# Tuning a nanobody against a DUF2236 protein

The target is a DUF2236 domain-containing protein from Spirochaetota: MNNDKNKARMQFLLASTGSIFTEADYQALSDHIEVHKYLINQTIPWVITWDDAAFSWMENVFSPIMQVMDQWVVRNAFPTMSLAQLYFAVSEHWYYLLQDHPEITAEAAAKDYAARNGKGLGKLLSKLSMPYRVA

The starting binder is a nanobody: QLQLVESGGGLVQAGGSLRLSCTASGSVYPMGWFRQGPGKEREFVASIISGPRIKYYADSVKGRFTISRDNAKNTLYLQMNSLKSEDTAVYYCAAKDKKERRPTFSHWGKGTRVTVSS

The site is mostly helical. The nanobody's Phe44 and Tyr56 cover a hydrophobic loop around target Ile44 and Trp46, and several side chains gather on target Thr43. Binder residues 51 to 54 reach from target His36 and Leu39 across to Trp94, Leu98 and Pro102.

Nothing here is measured; every structure and outcome is predicted. A script picks the mutations, and each round is compared with the working design, the best so far. Numbering is sequential along each chain, with no antibody scheme.

## Round 1: Gly51Ala

Gly51Ala is under evaluation, and the result is a far looser predicted binder than the start. Gly51 makes a backbone-to-backbone hydrogen bond with target Pro102, while the alanine variant cannot be placed reliably. In this sequence, the added methyl may disturb the local backbone.

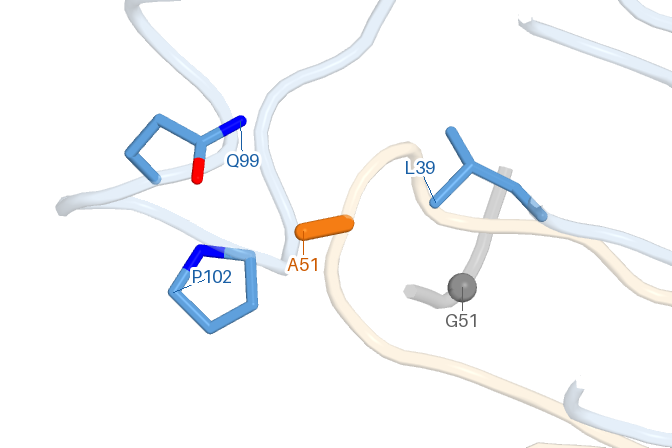
Gly51Ala laid onto the earlier pose, with the old side chain gray, the new one orange and target Leu39, Gln99 and Pro102 blue. Only one of the repeated predictions is pictured each time, with dashes for its possible hydrogen bonds; a bond that most other predictions lack is treated as absent in the text.

## Round 2: Ser50Ile + Pro103Arg

With Ser50Ile + Pro103Arg included, the binder is expected to fall far short of the working design. Ser50 only grazes target Leu98 and Pro102, as Pro103 does target Asn41 and Ile44. Both replacements are bulkier, but with no dependable pose, neither can be singled out.

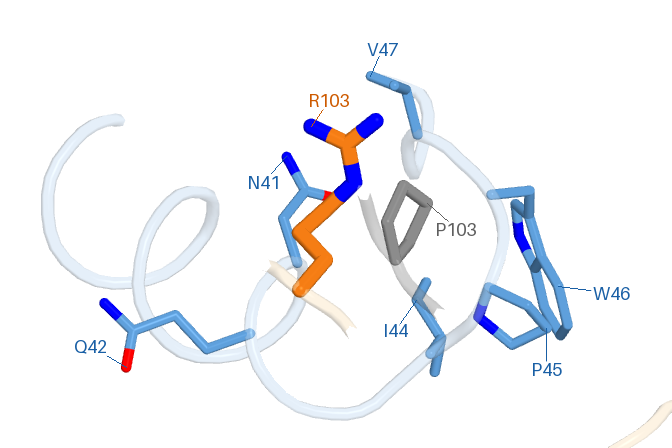
Pro103Arg beside target Asn41, Gln42, Ile44 and Trp46.

## Round 3: Gly51Tyr + Arg53Asn

Modeling suggests that, upon Gly51Tyr + Arg53Asn, the binder loses much of its affinity. Arg53 lies against target Val61, Trp94, Tyr95 and Leu98 and hydrogen-bonds to Ser91. No convincing complex emerges, perhaps because asparagine lacks that reach, or because tyrosine crowds glycine's place by target Pro102.

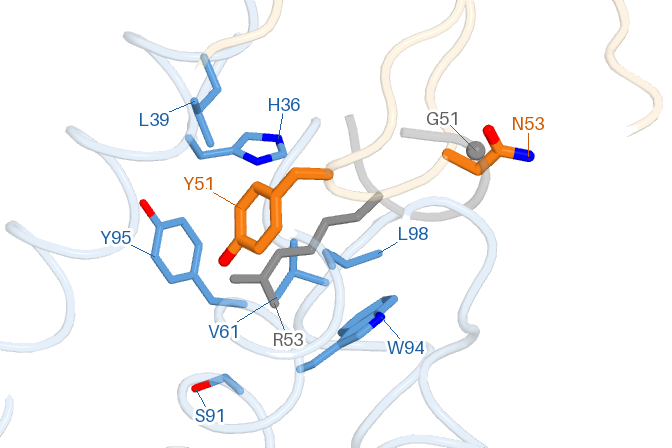
Gly51Tyr + Arg53Asn with target Val61, Ser91, Trp94, Tyr95 and Leu98.

## Round 4: Pro30Tyr

For Pro30Tyr, the model expects binding to rise. Proline touches target Thr43, whereas tyrosine covers both Gln42 and Thr43, and binder Lys96 gains a hydrogen bond to the Gln42 backbone. The broad ring plausibly makes fuller use of this polar patch.

Farther off, binder Pro52 trades target Glu103 for Leu98, Ile54 reaches target Asn60, and Arg53 lets go of target Val61 and the Ser91 backbone. Pro30Tyr joins the working design.

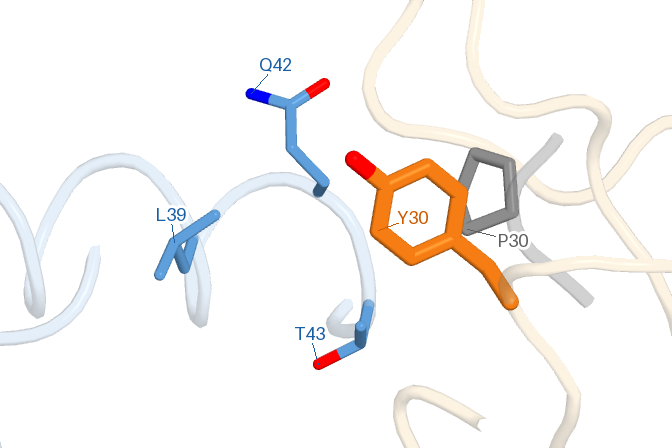
Pro30Tyr with target Leu39, Gln42 and Thr43.

## Round 5: Pro52Phe

Next comes Pro52Phe, and the resulting binder is predicted to be far looser than the working design. Pro52 rests on target Trp94 and Leu98, but phenylalanine finds no lasting contact, although binder Ile54 picks up target Ile40. Proline's compact, rigid ring may matter more than extra hydrophobic surface.

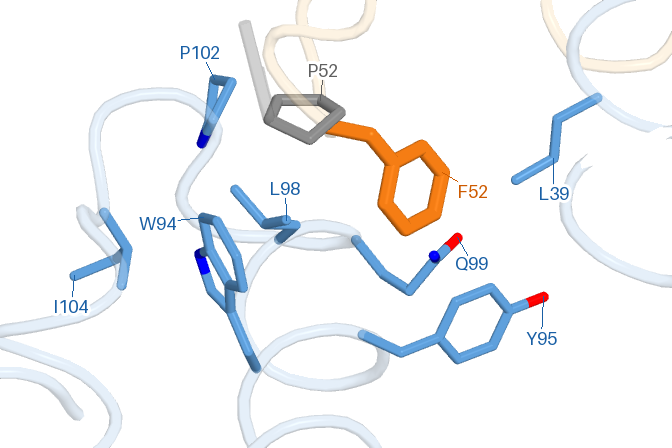
Pro52Phe among target Leu39, Trp94, Tyr95 and Leu98.

## Round 6: Gly51Asn + Ile54Asp

As long as it carries Gly51Asn + Ile54Asp, the binder is predicted to trail the working design badly. Gly51 bonds to the backbone of target Pro102, and Ile54 leans on target His36 and Asn60. The variant has no trustworthy pose. Burying aspartate's charge could be costly, though either mutation may be responsible.

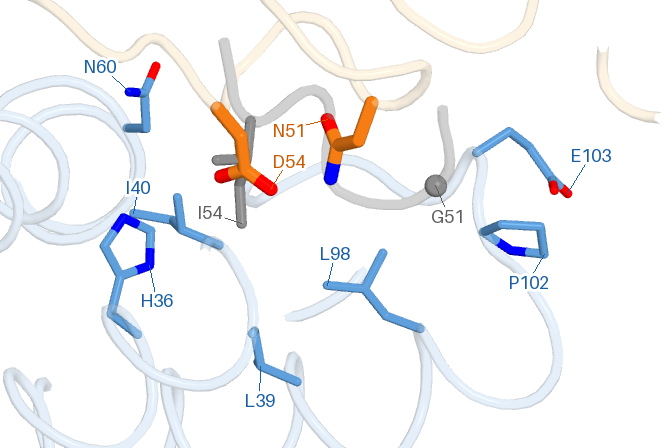
Gly51Asn + Ile54Asp with target His36, Leu39, Asn60 and Pro102.

## Round 7: Ile54Val

Upon Ile54Val, modeled affinity drops sharply. Valine is just one carbon smaller than the isoleucine that meets target His36 and Asn60, yet the binder no longer docks convincingly. The position seems to need reach as well as hydrophobicity.

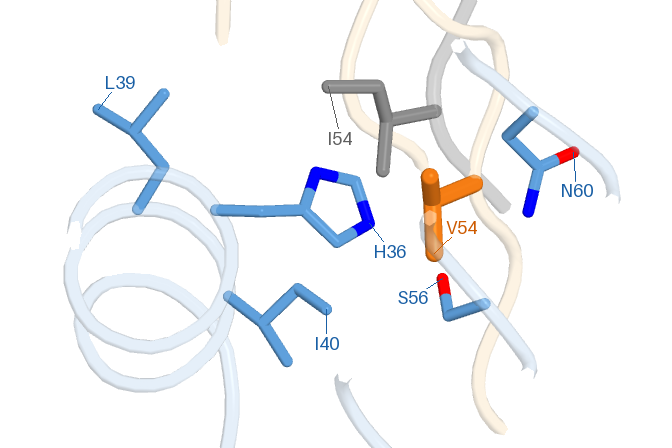
Ile54Val with target His36, Leu39, Ile40 and Asn60.

## Round 8: Ser47His + Gly51Lys

For Ser47His + Gly51Lys, the model expects binding to fall steeply. Little Ser47 sits against target Thr43 and hydrogen-bonds to it, while Gly51 bonds to target Pro102. Either larger side chain could spoil a close fit, but the pose is too uncertain to tell.

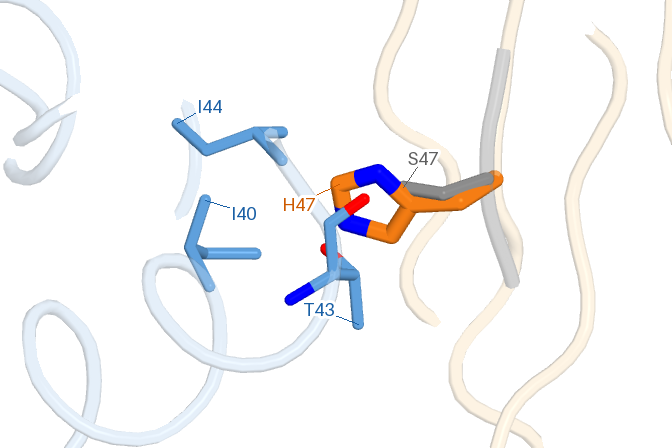
Ser47His laid onto the earlier pose, with target Ile40, Thr43 and Ile44.

## Round 9: Gly51Ala + Pro103Arg

The pair under evaluation is Gly51Ala + Pro103Arg, and it gives a tighter predicted binder than the working design. Position 51 exchanges its backbone bond to target Pro102 for hydrophobic contact with Leu98. Where Pro103 only skimmed the surface, the long Arg103 lies along target Asn41 and hydrogen-bonds to the Trp46 backbone.

Binder Arg53 also gains bonds to the backbone of target Pro102 and Ile104, Pro52 moves from target Leu98 to Leu39, and Ile54 leaves target Asn60. Both mutations appeared in poor variants earlier, so they may depend on each other or on Tyr30. Both are carried forward.

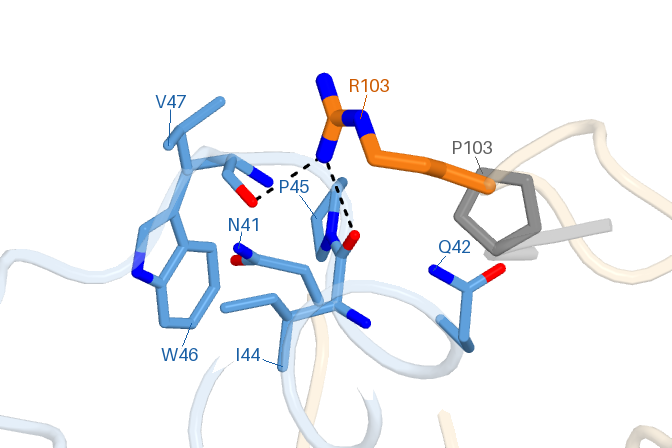
Pro103Arg with target Asn41, Ile44, Pro45 and Trp46.

## Round 10: Ile54Val + Lys98Leu

With Ile54Val + Lys98Leu in place, the binder is expected to underperform the working design. Ile54 touches target His36, Leu39 and Ile40; valine keeps only Ile40 and adds Asn60. At binder position 98, previously without a stable partner, leucine meets target Leu98 and Gln99.

The pose shifts, bringing binder Ser27 and Tyr29 onto target Pro102 while Ala51 and Pro52 lose their packing. The new contacts apparently do not repay the losses.

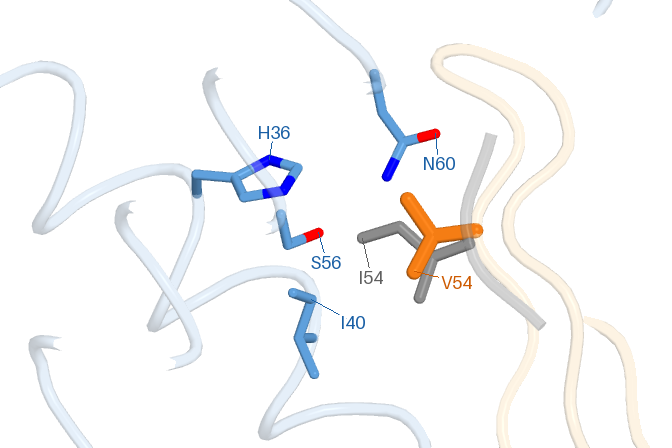
Ile54Val, with the old binder laid onto the new pose, near target His36, Ile40 and Asn60.

## Round 11: Pro52Phe + Arg103Asn

Modeling suggests that Pro52Phe + Arg103Asn costs a great deal of affinity. Phe52 keeps target Leu39 and Tyr95 and takes over Leu98 from binder Ala51, while Arg53 loses its bonds to target Pro102 and Ile104. The shorter Asn103 scarcely reaches target Asn41 and drops the Trp46 bond. A new contact between binder Phe34 and target Pro45 evidently cannot compensate.

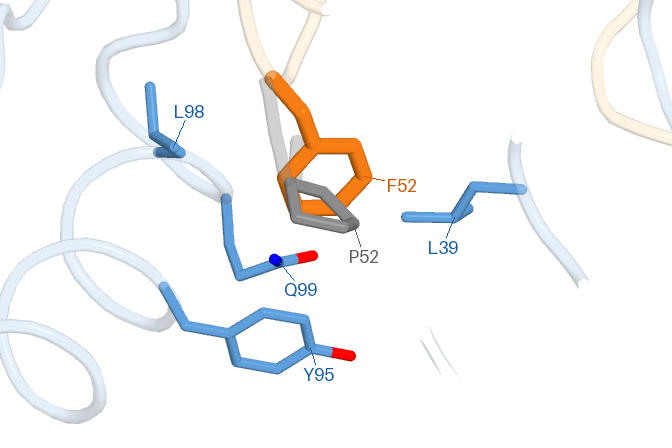
Pro52Phe with target Leu39, Tyr95, Leu98 and Gln99.

## Round 12: Val28Thr

For Val28Thr, the model expects binding to hold. Neither valine nor the similarly shaped but polar threonine engages the target consistently, which probably explains the indifference. The working design keeps valine.

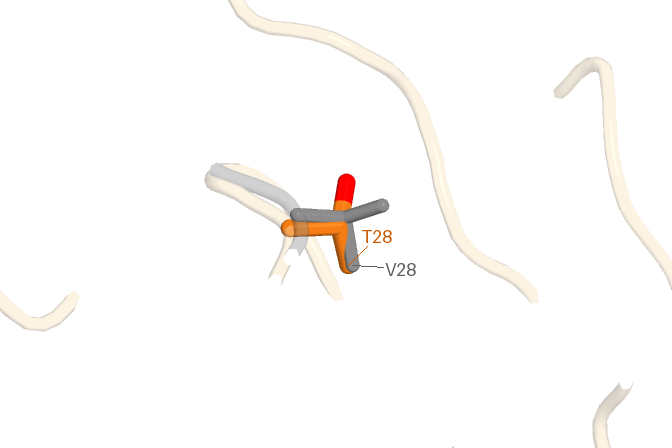
Val28Thr, with no target residue close enough to draw.

## Round 13: Pro52Phe

Here Pro52Phe is tested alone, and the binder is predicted to be far looser than the working design. Like proline, phenylalanine touches target Leu39 and Tyr95. But Ala51 again loses target Leu98, and Arg53 its bonds to target Pro102 and Ile104, suggesting that the big ring dislodges its neighbors. A large loss therefore does not require Arg103Asn.

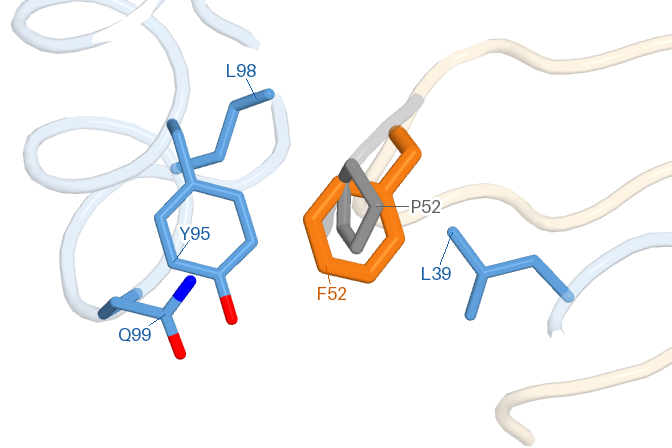
Pro52Phe beside target Leu39, Tyr95, Leu98 and Gln99.

## Round 14: Lys98Leu

With Lys98Leu as its only change, the binder is expected to lag far behind the working design. Neither lysine nor leucine holds a contact with the target here, so the contacts do not explain the loss.

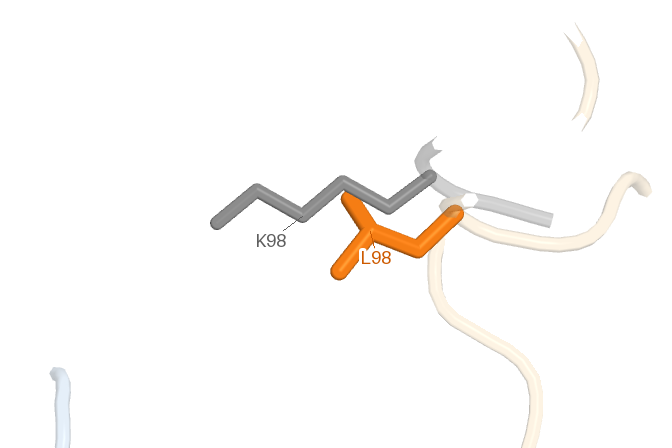
Lys98Leu, with no target residue near enough to show.

## Round 15: Ser50Thr

Modeling suggests that, upon Ser50Thr, the binder retains its affinity. Serine brushes target Leu98 and Pro102, and threonine, with its extra methyl, settles against Pro102. The contact seems to add little, and serine stays.

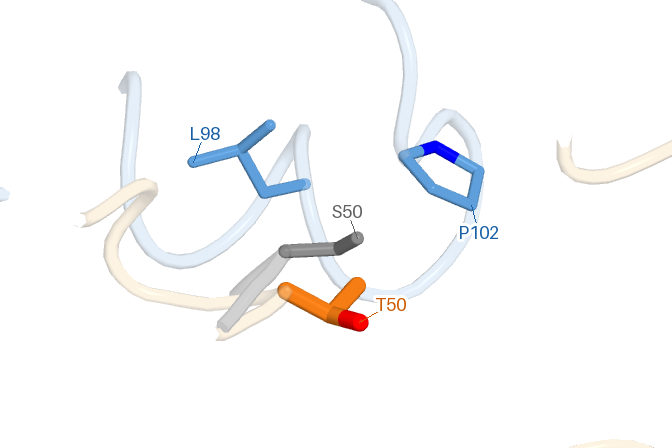
Ser50Thr with target Leu98 and Pro102.

## Round 16: Ile54Val

For Ile54Val on the current working design, the model expects binding to plunge. Isoleucine now nestles against target His36, Leu39 and Ile40, and valine again yields no reliable pose. Oddly, Ile54Val and Lys98Leu each fare worse alone than together, perhaps because the pair allows the shifted pose of round 10.

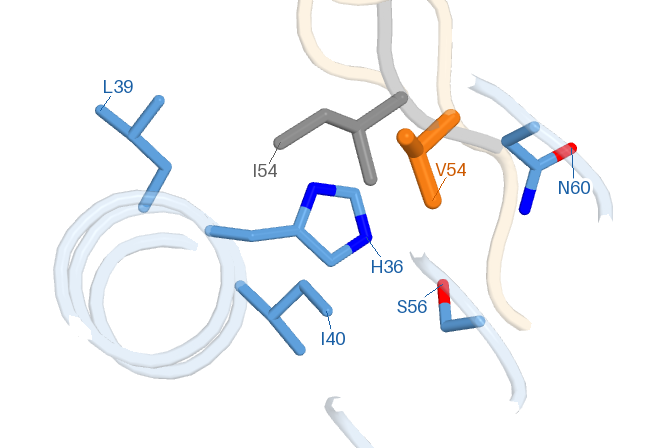
Ile54Val beside target His36, Leu39, Ile40 and Asn60.

## Round 17: Arg102Gly

The mutation is Arg102Gly, and the result is predicted to bind about as tightly as the working design. Arginine only grazes target Gln42, whereas glycine hydrogen-bonds to it through its own backbone. Binder Arg103 meanwhile loses its bond to target Trp46, so gain and loss may cancel. The mutation is not kept.

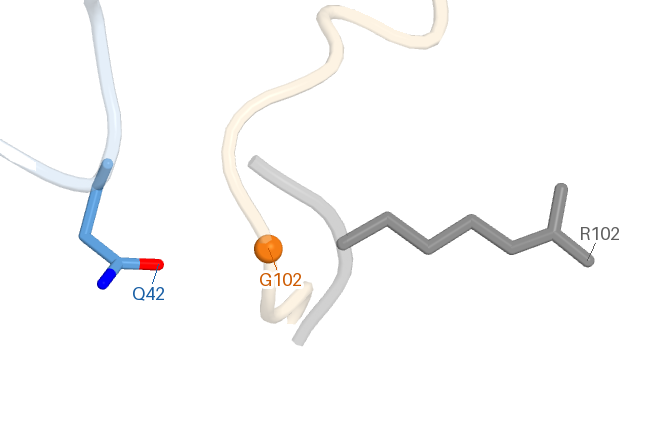
Arg102Gly with target Gln42.

## The final design

The best design is Pro30Tyr + Gly51Ala + Pro103Arg: QLQLVESGGGLVQAGGSLRLSCTASGSVYYMGWFRQGPGKEREFVASIISAPRIKYYADSVKGRFTISRDNAKNTLYLQMNSLKSEDTAVYYCAAKDKKERRRTFSHWGKGTRVTVSS

It is predicted to bind far better than the start, and its interface is modeled with confidence.

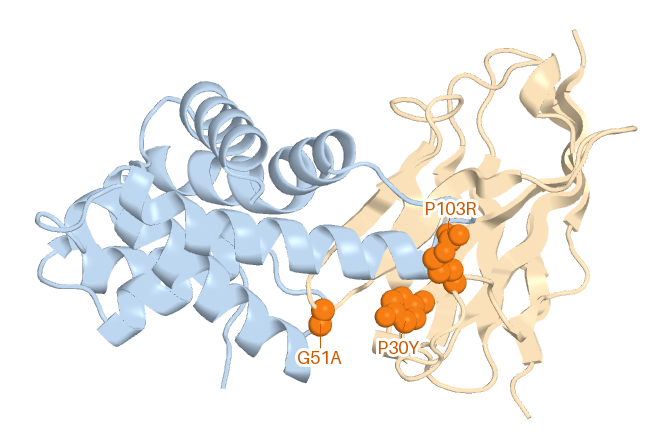
The whole final complex, with the target pale blue, the binder pale orange and the side chains of Pro30Tyr, Gly51Ala and Pro103Arg as orange spheres.

## What this target wants

The predictions favor a binder that surrounds target Gln42 and Thr43, with an aromatic ring at position 30, hydrogen bonds from Ser47 and Lys96, and packing from Ile49 and Phe105. Binder Phe44 and Tyr56, never varied here, cover the adjoining hydrophobic loop.

They also favor a closely fitted stretch at 52 to 54: compact proline against target Leu39 and Tyr95, long arginine reaching the backbone of target residues 102 to 104, and isoleucine against target His36, Leu39 and Ile40. A small alanine at 51 and an arginine at 103 help when introduced together alongside Tyr30.

Threonine at 28 or 50 and glycine at 102 are tolerated without predicted gain. The changes to avoid are phenylalanine at 52, valine at 54 and leucine at 98. Anything larger than alanine at 51 also looks risky, though such residues were only tried alongside other mutations.